Researcher: The target is Hcp, the type VI secretion tube protein, from Rhodospirillales: MSMVILEIPEVRGECRVKTKQVDFTNMILCESLSQDMEVEMEVTTNARRTVHTPKVNNITLDRKWDIASPKLISLLLRAGVKGETWKIHCVKPLGDDEFQWVEFLTLELTNPLLAKHSLNVSEGDTTENLEINATKITWVYKQYDEKQTNQGGGGVSFDLLTGAVGGAS

The starting design is a 76-residue minibinder: GMAEILANAVRRALRAGSDSELSLIANYAFYTAEEGNPGARRFLGKLSDDELRQLRRALRRRDYEKIRELMRKALQ

Computed backbone of the complex, before any changes:
Amino acid sequence: MSMVILEIPEVRGECRVKTKQVDFTNMILCESLSQDMEVEMEVTTNARRTVHTPKVNNITLDRKWDIASPKLISLLLRAGVKGETWKIHCVKPLGDDEFQWVEFLTLELTNPLLAKHSLNVSEGDTTENLEINATKITWVYKQYDEKQTNQGGGGVSFDLLTGAVGGAS
Amino acid sequence: GMAEILANAVRRALRAGSDSELSLIANYAFYTAEEGNPGARRFLGKLSDDELRQLRRALRRRDYEKIRELMRKALQ
């Protein structure tokens, strides 16, 4: 059972997760995160292979409608504002002990833009789908042992302006 | 520099047919130029003041046809 939490500095959500390890109070609770990354390969008539620049698709988040949703719609409709860095926190329970949450993956979104907002209203359920892109995305992961101690991690970044690949430092 | 980076990024987004990527790059270029970056200003240098106002409006309204039009002009 994992959780996905979207952090936008000026947007208050309904997340209530706070433990000794993490504090996501008032951030934006999401149900899922997905993102595709691909590299197209092309073979010319002379059998040479051409490798194109990697394509990093928009980040997709699914969530239920809550107090953050009007502000998210407002952010979409008022694009063209220089935004602060957004973060997406992926957390999981660790061990058999009660309510120990660890952040195993963080996405840092530099110069982010909300690219799409889809609303679905059905019987007993109102959901939304968000698409987010950013000029630079940094994926940071952490590994934990059975004692919930960070065993290390790593990171990678992709600059969509230059096509450059980097690390987390 | 920045002008060349922005031009190449716009060409890639146009070639890929990605309106969301194009909008991201155009939004970044517009703000960076407003903040005084010489390369971003040079990249947008083919656009008149009226066309820059049109670009701001198109970015806010997600008018992808207009964004594509203005970005192609910036590349000329």
């Amino acid at each position: 059972m994992s959780m996905v939490i979207l952090e936008i500095p000026e947007v208050r959500g309904e997340c209530r997760v706070k433990t000794k390890q993490v504090d996501f109070t008032n951030m934006i609770l999401c149900e899922s995160l997905s993102q595709d990354m691909e590299v197209e390969m092309e073979v010319t008539t002379n059998a040479r292979r051409t490798v194109h620049t990697p394509k990093v698709n928009n980040i997709t988040l699914d969530r239920k409608w809550d107090i953050a949703s009007p502000k998210l719609i407002s952010l979409l409709l008022r694009a063209g504002v220089k935004g602060e860095t957004w973060k997406i926190h992926c957390v999981k329970p660790l061990g058999d002990d009660e309510f120990q949450w660890v952040e195993f993956l963080t996405l840092e979104l530099t110069n982010p833009l909300l690219a799409k907002h889809s609303l679905n209203v059905s019987e007993g359920d109102t959901t939304e789908n968000l698409e987010i892109n950013a000029t630079k995305i940094t994926w940071v992961y952490k590994q934990y042992d059975e004692k919930q101690t960070n065993q290390g991690g790593g990171g990678v970044s992709f600059d969509l302006l230059t096509g450059a690949v980097g690390g987390a430092s | 520099g920045m002008a060349e980076i922005l031009a190449n990024a716009v060409r890639r987004a146009l070639r890929a047919g990605s309106d969301s990527e194009l909008s991201l790059i155009a939004n970044y270029a517009f703000y960076t130029a407003e903040e005084g970056n010489p390369g971003a200003r040079r990249f947008l240098g083919k656009l008149s003041d009226d066309e820059l106002r049109q670009l701001r409006r198109a970015l806010r309204r997600r008018d992808y046809e207009k964004i594509r039009e203005l970005m192609r002009k910036a590349l000329q």

How does it sit?

Modeller: All structures and binding effects here are computed, not observed. On the binder's first helix, Ile5, Ala9 and Arg12 meet the target loop around Leu161. On its second, Leu24 and Tyr28 cover target strands near Thr135, while Asn27 and Tyr31 reach target Gly80.

Researcher: Is the effect of Ala9Leu + Asn27Tyr positive, negative or null?

Modeller: Strongly negative for predicted affinity. Ala9 packed against target Leu161, and Asn27 hydrogen-bonded to target Gly80's backbone. Either larger side chain may crowd the interface, and no reliable pose emerges.

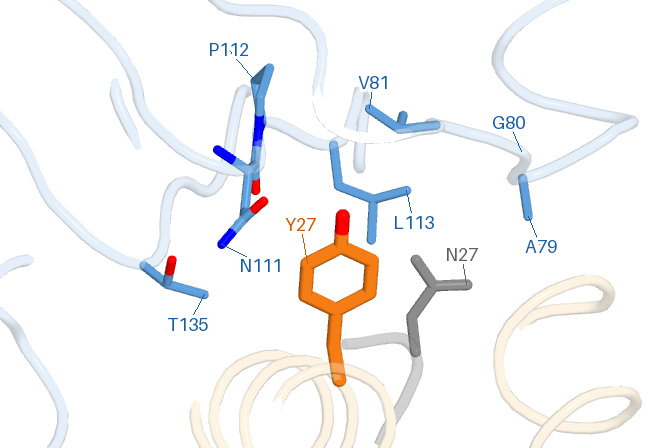
Asn27Tyr near target Gly80, Val81 and Leu113, with the old side chain gray, the new one orange and the target blue. Each close-up shows one of several predicted models, with close polar atoms joined by dashes; some don't hold up in repeat predictions, and the text doesn't count them.

Researcher: Is binding enhanced by Arg12Tyr + Arg60Asn?

Modeller: No, it is predicted to be greatly diminished, with placement uncertain. Arg12 donated hydrogen bonds to the backbone of target Leu160 and Leu161, which a rigid tyrosine probably cannot reproduce. Arg60, on the fourth helix, only grazed the target.

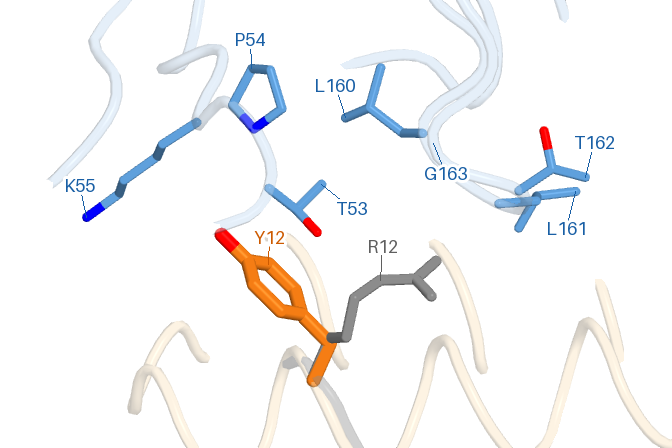
Arg12Tyr, overlaid on the earlier pose, near target Leu160 and Leu161.

Researcher: Describe how Ser20Asp + Leu59Asn binds compared with the best design so far.

Modeller: Far more weakly, the prediction says, and in no clear orientation. Second-helix Ser20 hydrogen-bonded to target Asn58 and Asn133; aspartate might be repelled by nearby target Glu131. Fourth-helix Leu59 only brushed target Ala79, but a polar replacement could unsettle the fold.

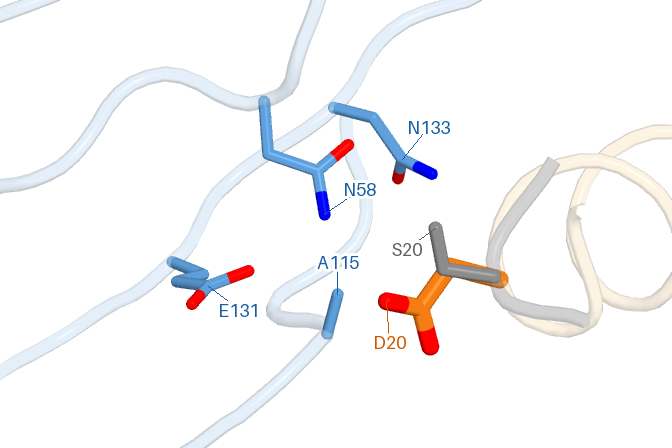
Ser20Asp, overlaid on the earlier pose, near target Asn58, Glu131 and Asn133.

Researcher: Does Glu21Arg + Arg62Val leave binding intact?

Modeller: No, predicted binding is badly impaired, leaving no dependable pose. Second-helix Glu21, which skimmed target Asn133, reverses charge. Arg62, in a loop, hydrogen-bonded to the backbone of target Leu76 and Leu114, something valine's side chain cannot do.

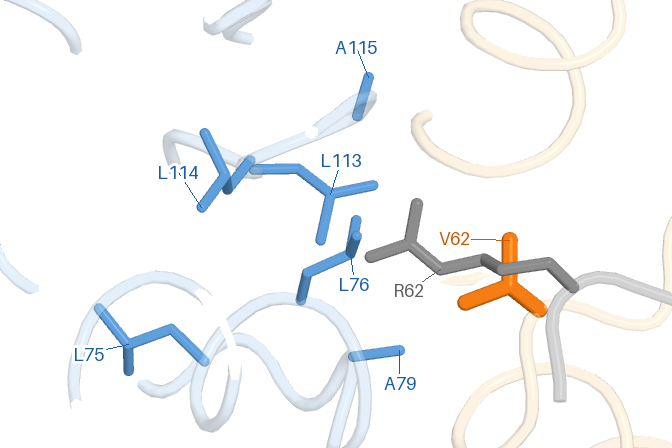
Arg62Val near target Leu76 and Leu114.

Researcher: Where does Asn8Asp + Arg62Gln stand?

Modeller: Far behind the best design so far in predicted binding, with its position unresolved. First-helix Asn8 had no lasting target contact, so suspicion falls on Arg62. Glutamine can donate hydrogen bonds but lacks arginine's reach and charge.

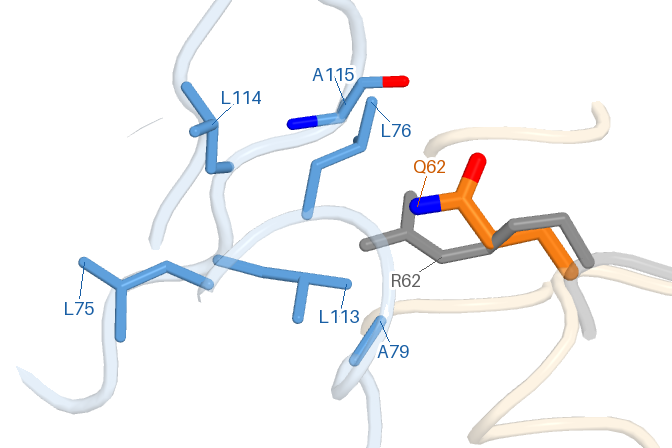
Arg62Gln near target Leu76 and Leu114.

Researcher: If the binder carried Leu24Met + Leu59Phe, would binding get stronger?

Modeller: Yes, it is expected to, and this becomes the best design so far. Met24 keeps leucine's contacts with target Leu113, Asn133 and Ala134, and trades Thr135 for Val81 and Leu160. Its flexible chain may suit this largely hydrophobic patch, though Phe59, still just brushing target Ala79, could contribute. Elsewhere, Glu21 gains a hydrogen bond to target Val56's backbone, while Ser20 loses its bonds.

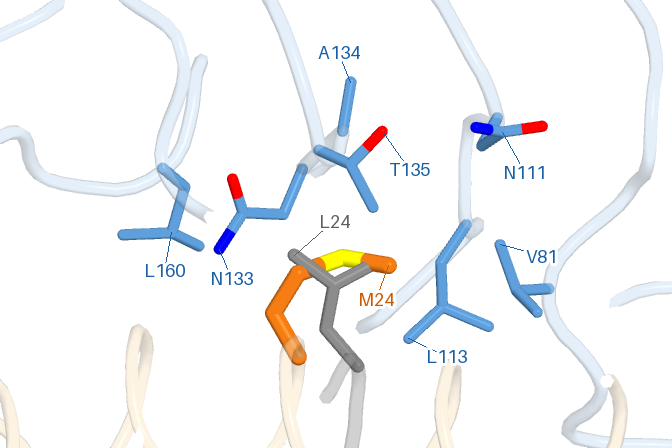
Leu24Met among target Val81, Leu113, Ala134 and Leu160.

Researcher: What sign has the effect of Ala3Glu + Thr32Val?

Modeller: Strongly positive for predicted affinity, so both swaps are carried forward. Neither position, on the first and second helices respectively, steadily touches the target before or after, so direct contacts don't explain it. Arg12 now also meets target Gly163, Tyr31 shifts from target Gly80 to Gly83, and Ser20 regains its backbone bond to target Asn133. Asn27 loses hydrogen bonds to the target backbone.

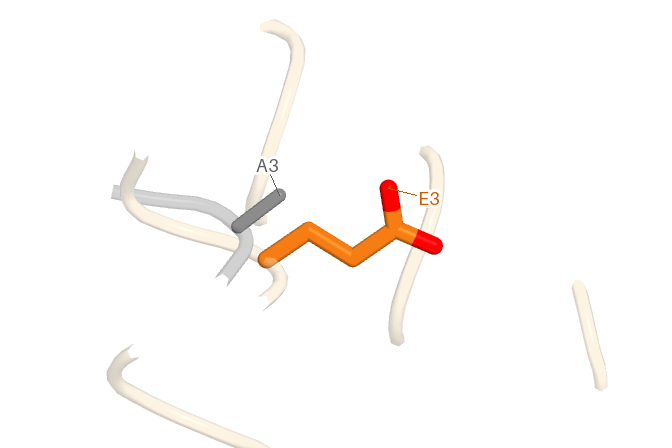
Ala3Glu, with no target residue close enough to draw.

Researcher: Does Glu21Arg + Tyr28Asn enhance binding?

Modeller: No, modelled binding falls sharply, without a trustworthy pose. Glu21 bonded to target Val56, and Tyr28 lay against target Val81, Asn111, Thr135 and Leu161. Arginine is a poor hydrogen-bond acceptor, and asparagine is probably too small to cover that surface.

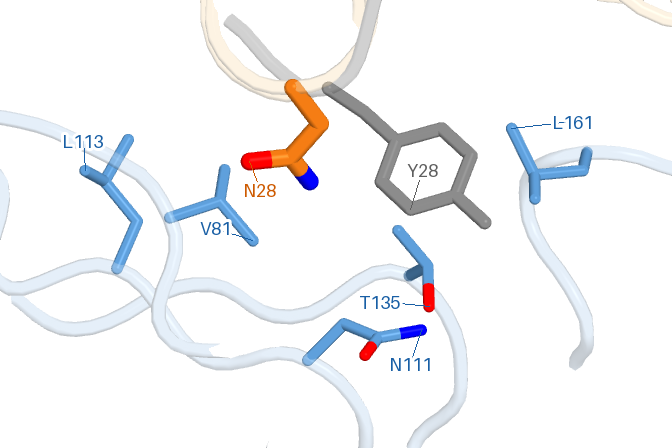
Tyr28Asn, overlaid on the earlier pose, near target Val81, Thr135 and Leu161.

Researcher: Describe how Leu6His + Met24Phe binds.

Modeller: Much more weakly than the best design so far, by prediction, and with no settled placement. A rigid ring may not fit where Met24 lay between target Val81 and Leu160. First-helix Leu6 hardly reached target Leu161, though histidine might disturb the binder's own packing.

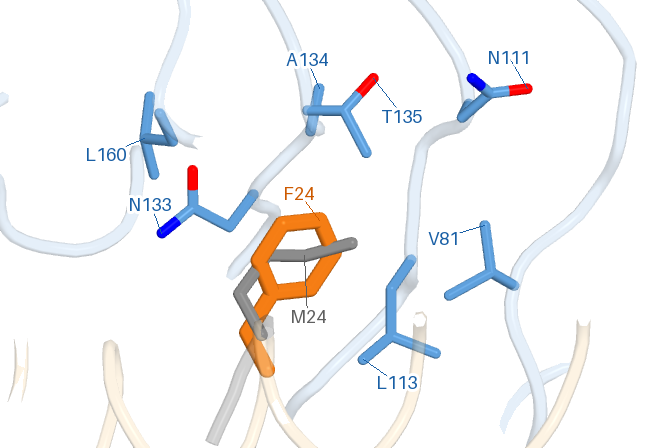
Met24Phe near target Val81, Leu113 and Leu160.

Researcher: Does binding survive Arg15Lys + Met24Ser?

Modeller: No, it is predicted to suffer severely, and the pose is uncertain. First-helix Arg15 only grazed target Glu42 and Thr53, and lysine keeps its charge. The likelier cause is small, polar serine leaving Met24's hydrophobic patch uncovered.

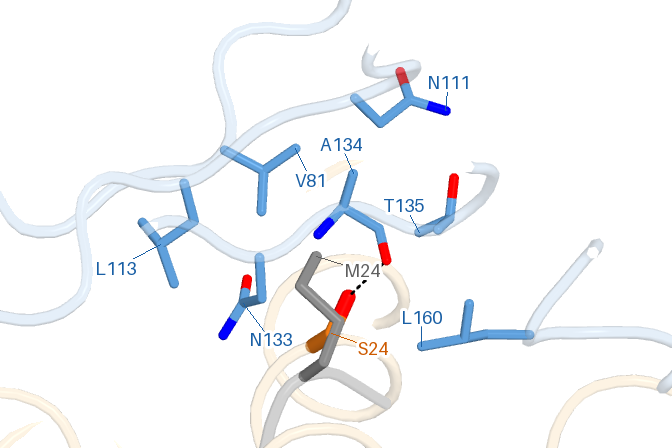
Met24Ser near target Val81, Leu113 and Leu160.

Researcher: Where does Ala9Val + Ser18Trp stand?

Modeller: Far behind in computed binding, lacking a credible pose. Ala9 sat against target Leu161, and Ser18, in the loop between the first two helices, against target Lys55. Either spot may be too tight for added bulk.

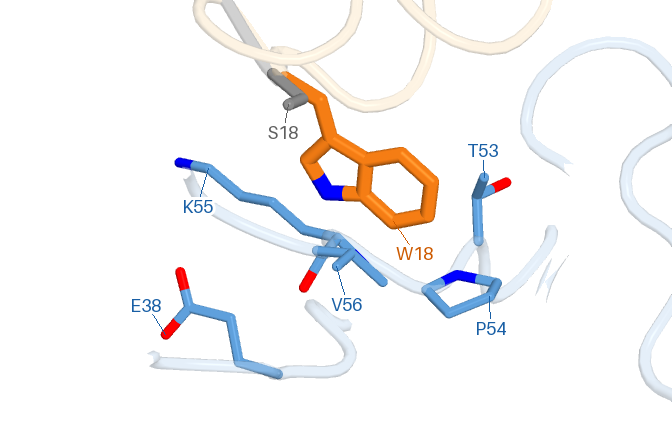
Ser18Trp, overlaid on the earlier pose, near target Lys55 and Val56.

Researcher: Would Ser20Gly + Met24Val strengthen binding?

Modeller: No, it is predicted to weaken instead. Val24 still touches target Leu113, Asn133 and Ala134 but no longer reaches Val81 or Leu160. Gly20 loses the backbone bond to target Asn133 and may loosen the helix. Arg62 also loses a salt bridge with target Glu131.

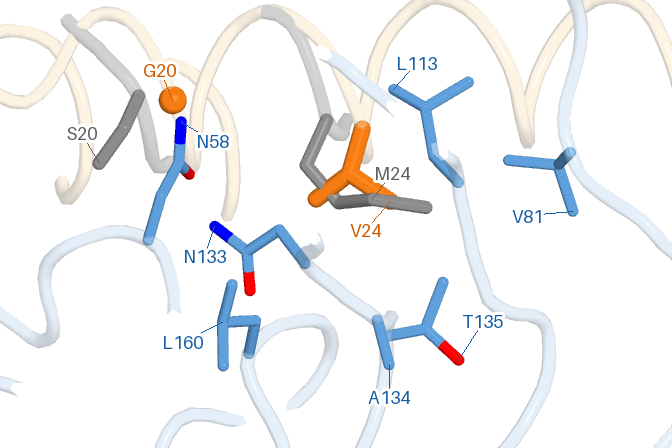
Ser20Gly + Met24Val near target Asn58, Leu113 and Asn133.

Researcher: What effect does Ser18Thr + Glu21Leu have?

Modeller: A strongly negative one on predicted affinity. Leu21 still packs against target Leu160, but its nonpolar side chain cannot bond to target Val56. Thr18 only skims target Lys55. Met24 also slips off target Val81 and Leu160, so the damage may spread beyond the swaps.

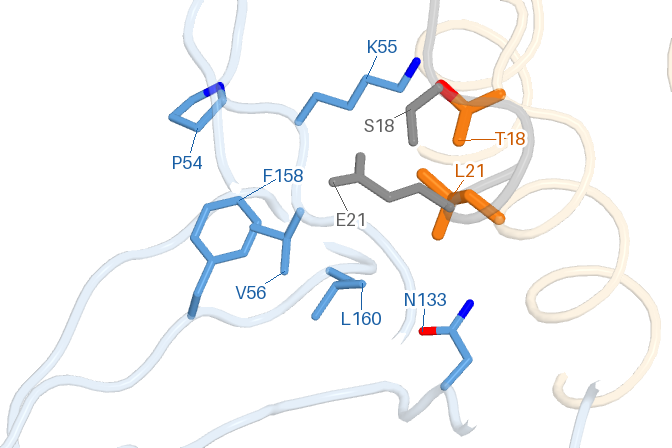
Ser18Thr + Glu21Leu near target Lys55, Val56 and Leu160.

Researcher: Is binding enhanced by Arg12Tyr + Tyr31Asn?

Modeller: No, it is expected to drop steeply, with no convincing pose. Arg12 bonded to the target backbone from Leu160 to Thr162, and Tyr31 covered target Val81 and Gly83. Losing either arginine's donors or the broad ring could be responsible.

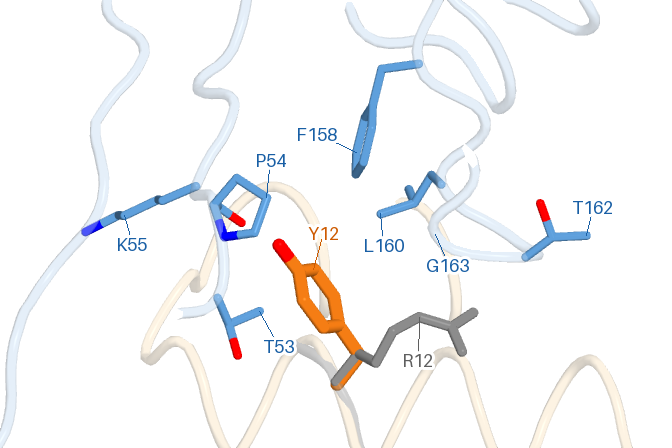
Arg12Tyr, overlaid on the earlier pose, near target Leu160, Thr162 and Gly163.

Researcher: Describe how Ala16Met + Asn27Phe binds.

Modeller: Far more weakly in the model. First-helix Met16 keeps target Thr53 and adds Lys55; Phe27 keeps target Leu113 and adds Ala79. Yet Arg12, Met24 and Tyr31 lose target Gly163, Val81 and Gly83 respectively, suggesting that the bulk displaces better contacts.

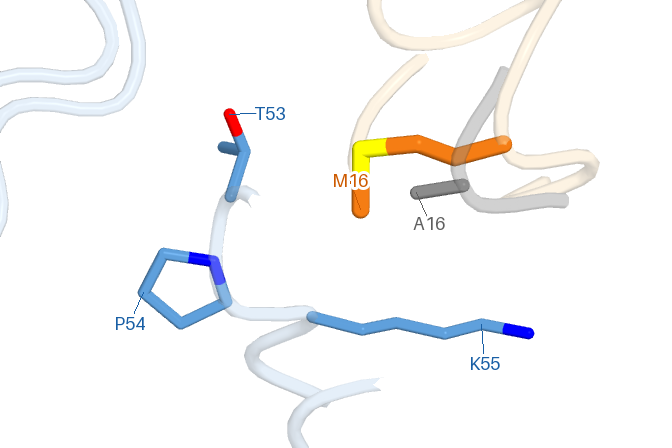
Ala16Met near target Thr53, Pro54 and Lys55.

Researcher: Does Met24Ala + Arg62Ala leave binding intact?

Modeller: No, predicted binding is heavily impaired, and placement is unclear. Alanine probably replaces neither Met24's packing nor Arg62's hold on the target: a bond to Ala115's backbone, contact with Lys116 and the Glu131 salt bridge.

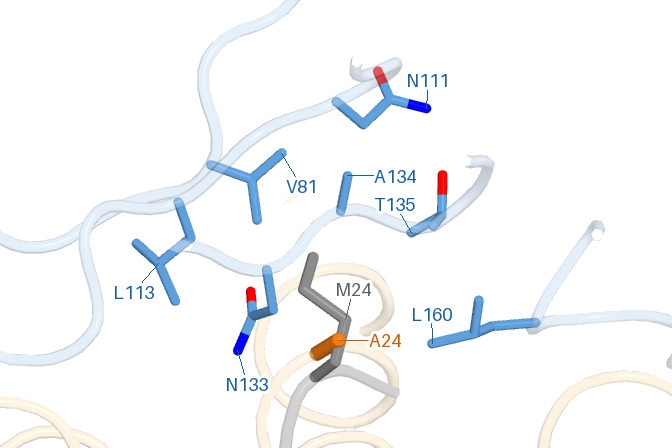
Met24Ala near target Val81, Leu113 and Leu160.

Researcher: Where does Ser18Asn + Met24Phe stand?

Modeller: Far behind the best design so far in predicted binding, without a reliable pose. Phenylalanine at 24 fares poorly with a different partner swap, strengthening the suspicion that a ring fits badly. Asparagine could also disturb Ser18's contact with target Lys55.

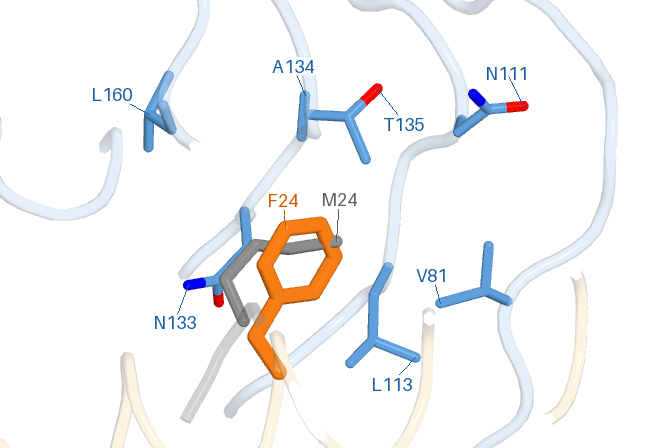
Met24Phe near target Leu113, Asn133 and Ala134.

Researcher: Which design comes out best overall?

Modeller: The mutant with Ala3Glu + Leu24Met + Thr32Val + Leu59Phe, which has a confidently modelled interface and is predicted to bind far better than the start: GMEEILANAVRRALRAGSDSELSMIANYAFYVAEEGNPGARRFLGKLSDDELRQLRRAFRRRDYEKIRELMRKALQ

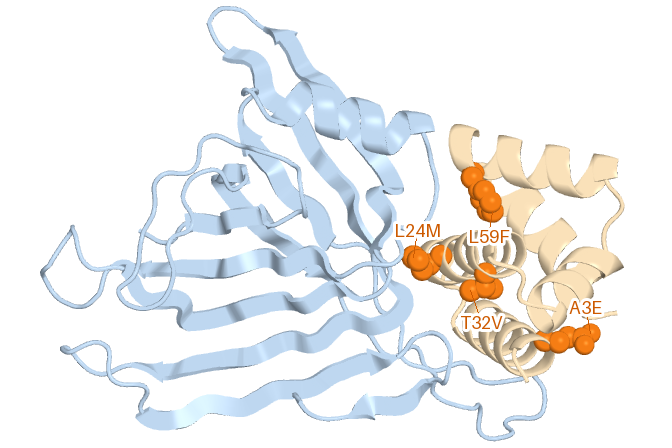
The final complex, target pale blue and binder pale orange, with side chains changed from the start as orange spheres.

Researcher: What does this target want from a binder?

Modeller: The swaps came in pairs, so individual preferences are inferences. The predictions favor a long, flexible hydrophobic side chain at binder position 24, spanning target Val81, Leu113 and Leu160, with tyrosines at 28 and 31 alongside. They favor Arg12 for the target backbone around Leu161, Glu21 for target Val56's backbone, and Arg62 for target Ala115 and Glu131. Glu3 and Val32 together seem to help indirectly.

They favor keeping positions 9, 16, 18, 20 and 27 compact, with serine at 18 and 20. They disfavor a ring or a short side chain at 24, replacing those arginines, tyrosines or Glu21, and adding bulk at the rim, even when it makes new contacts.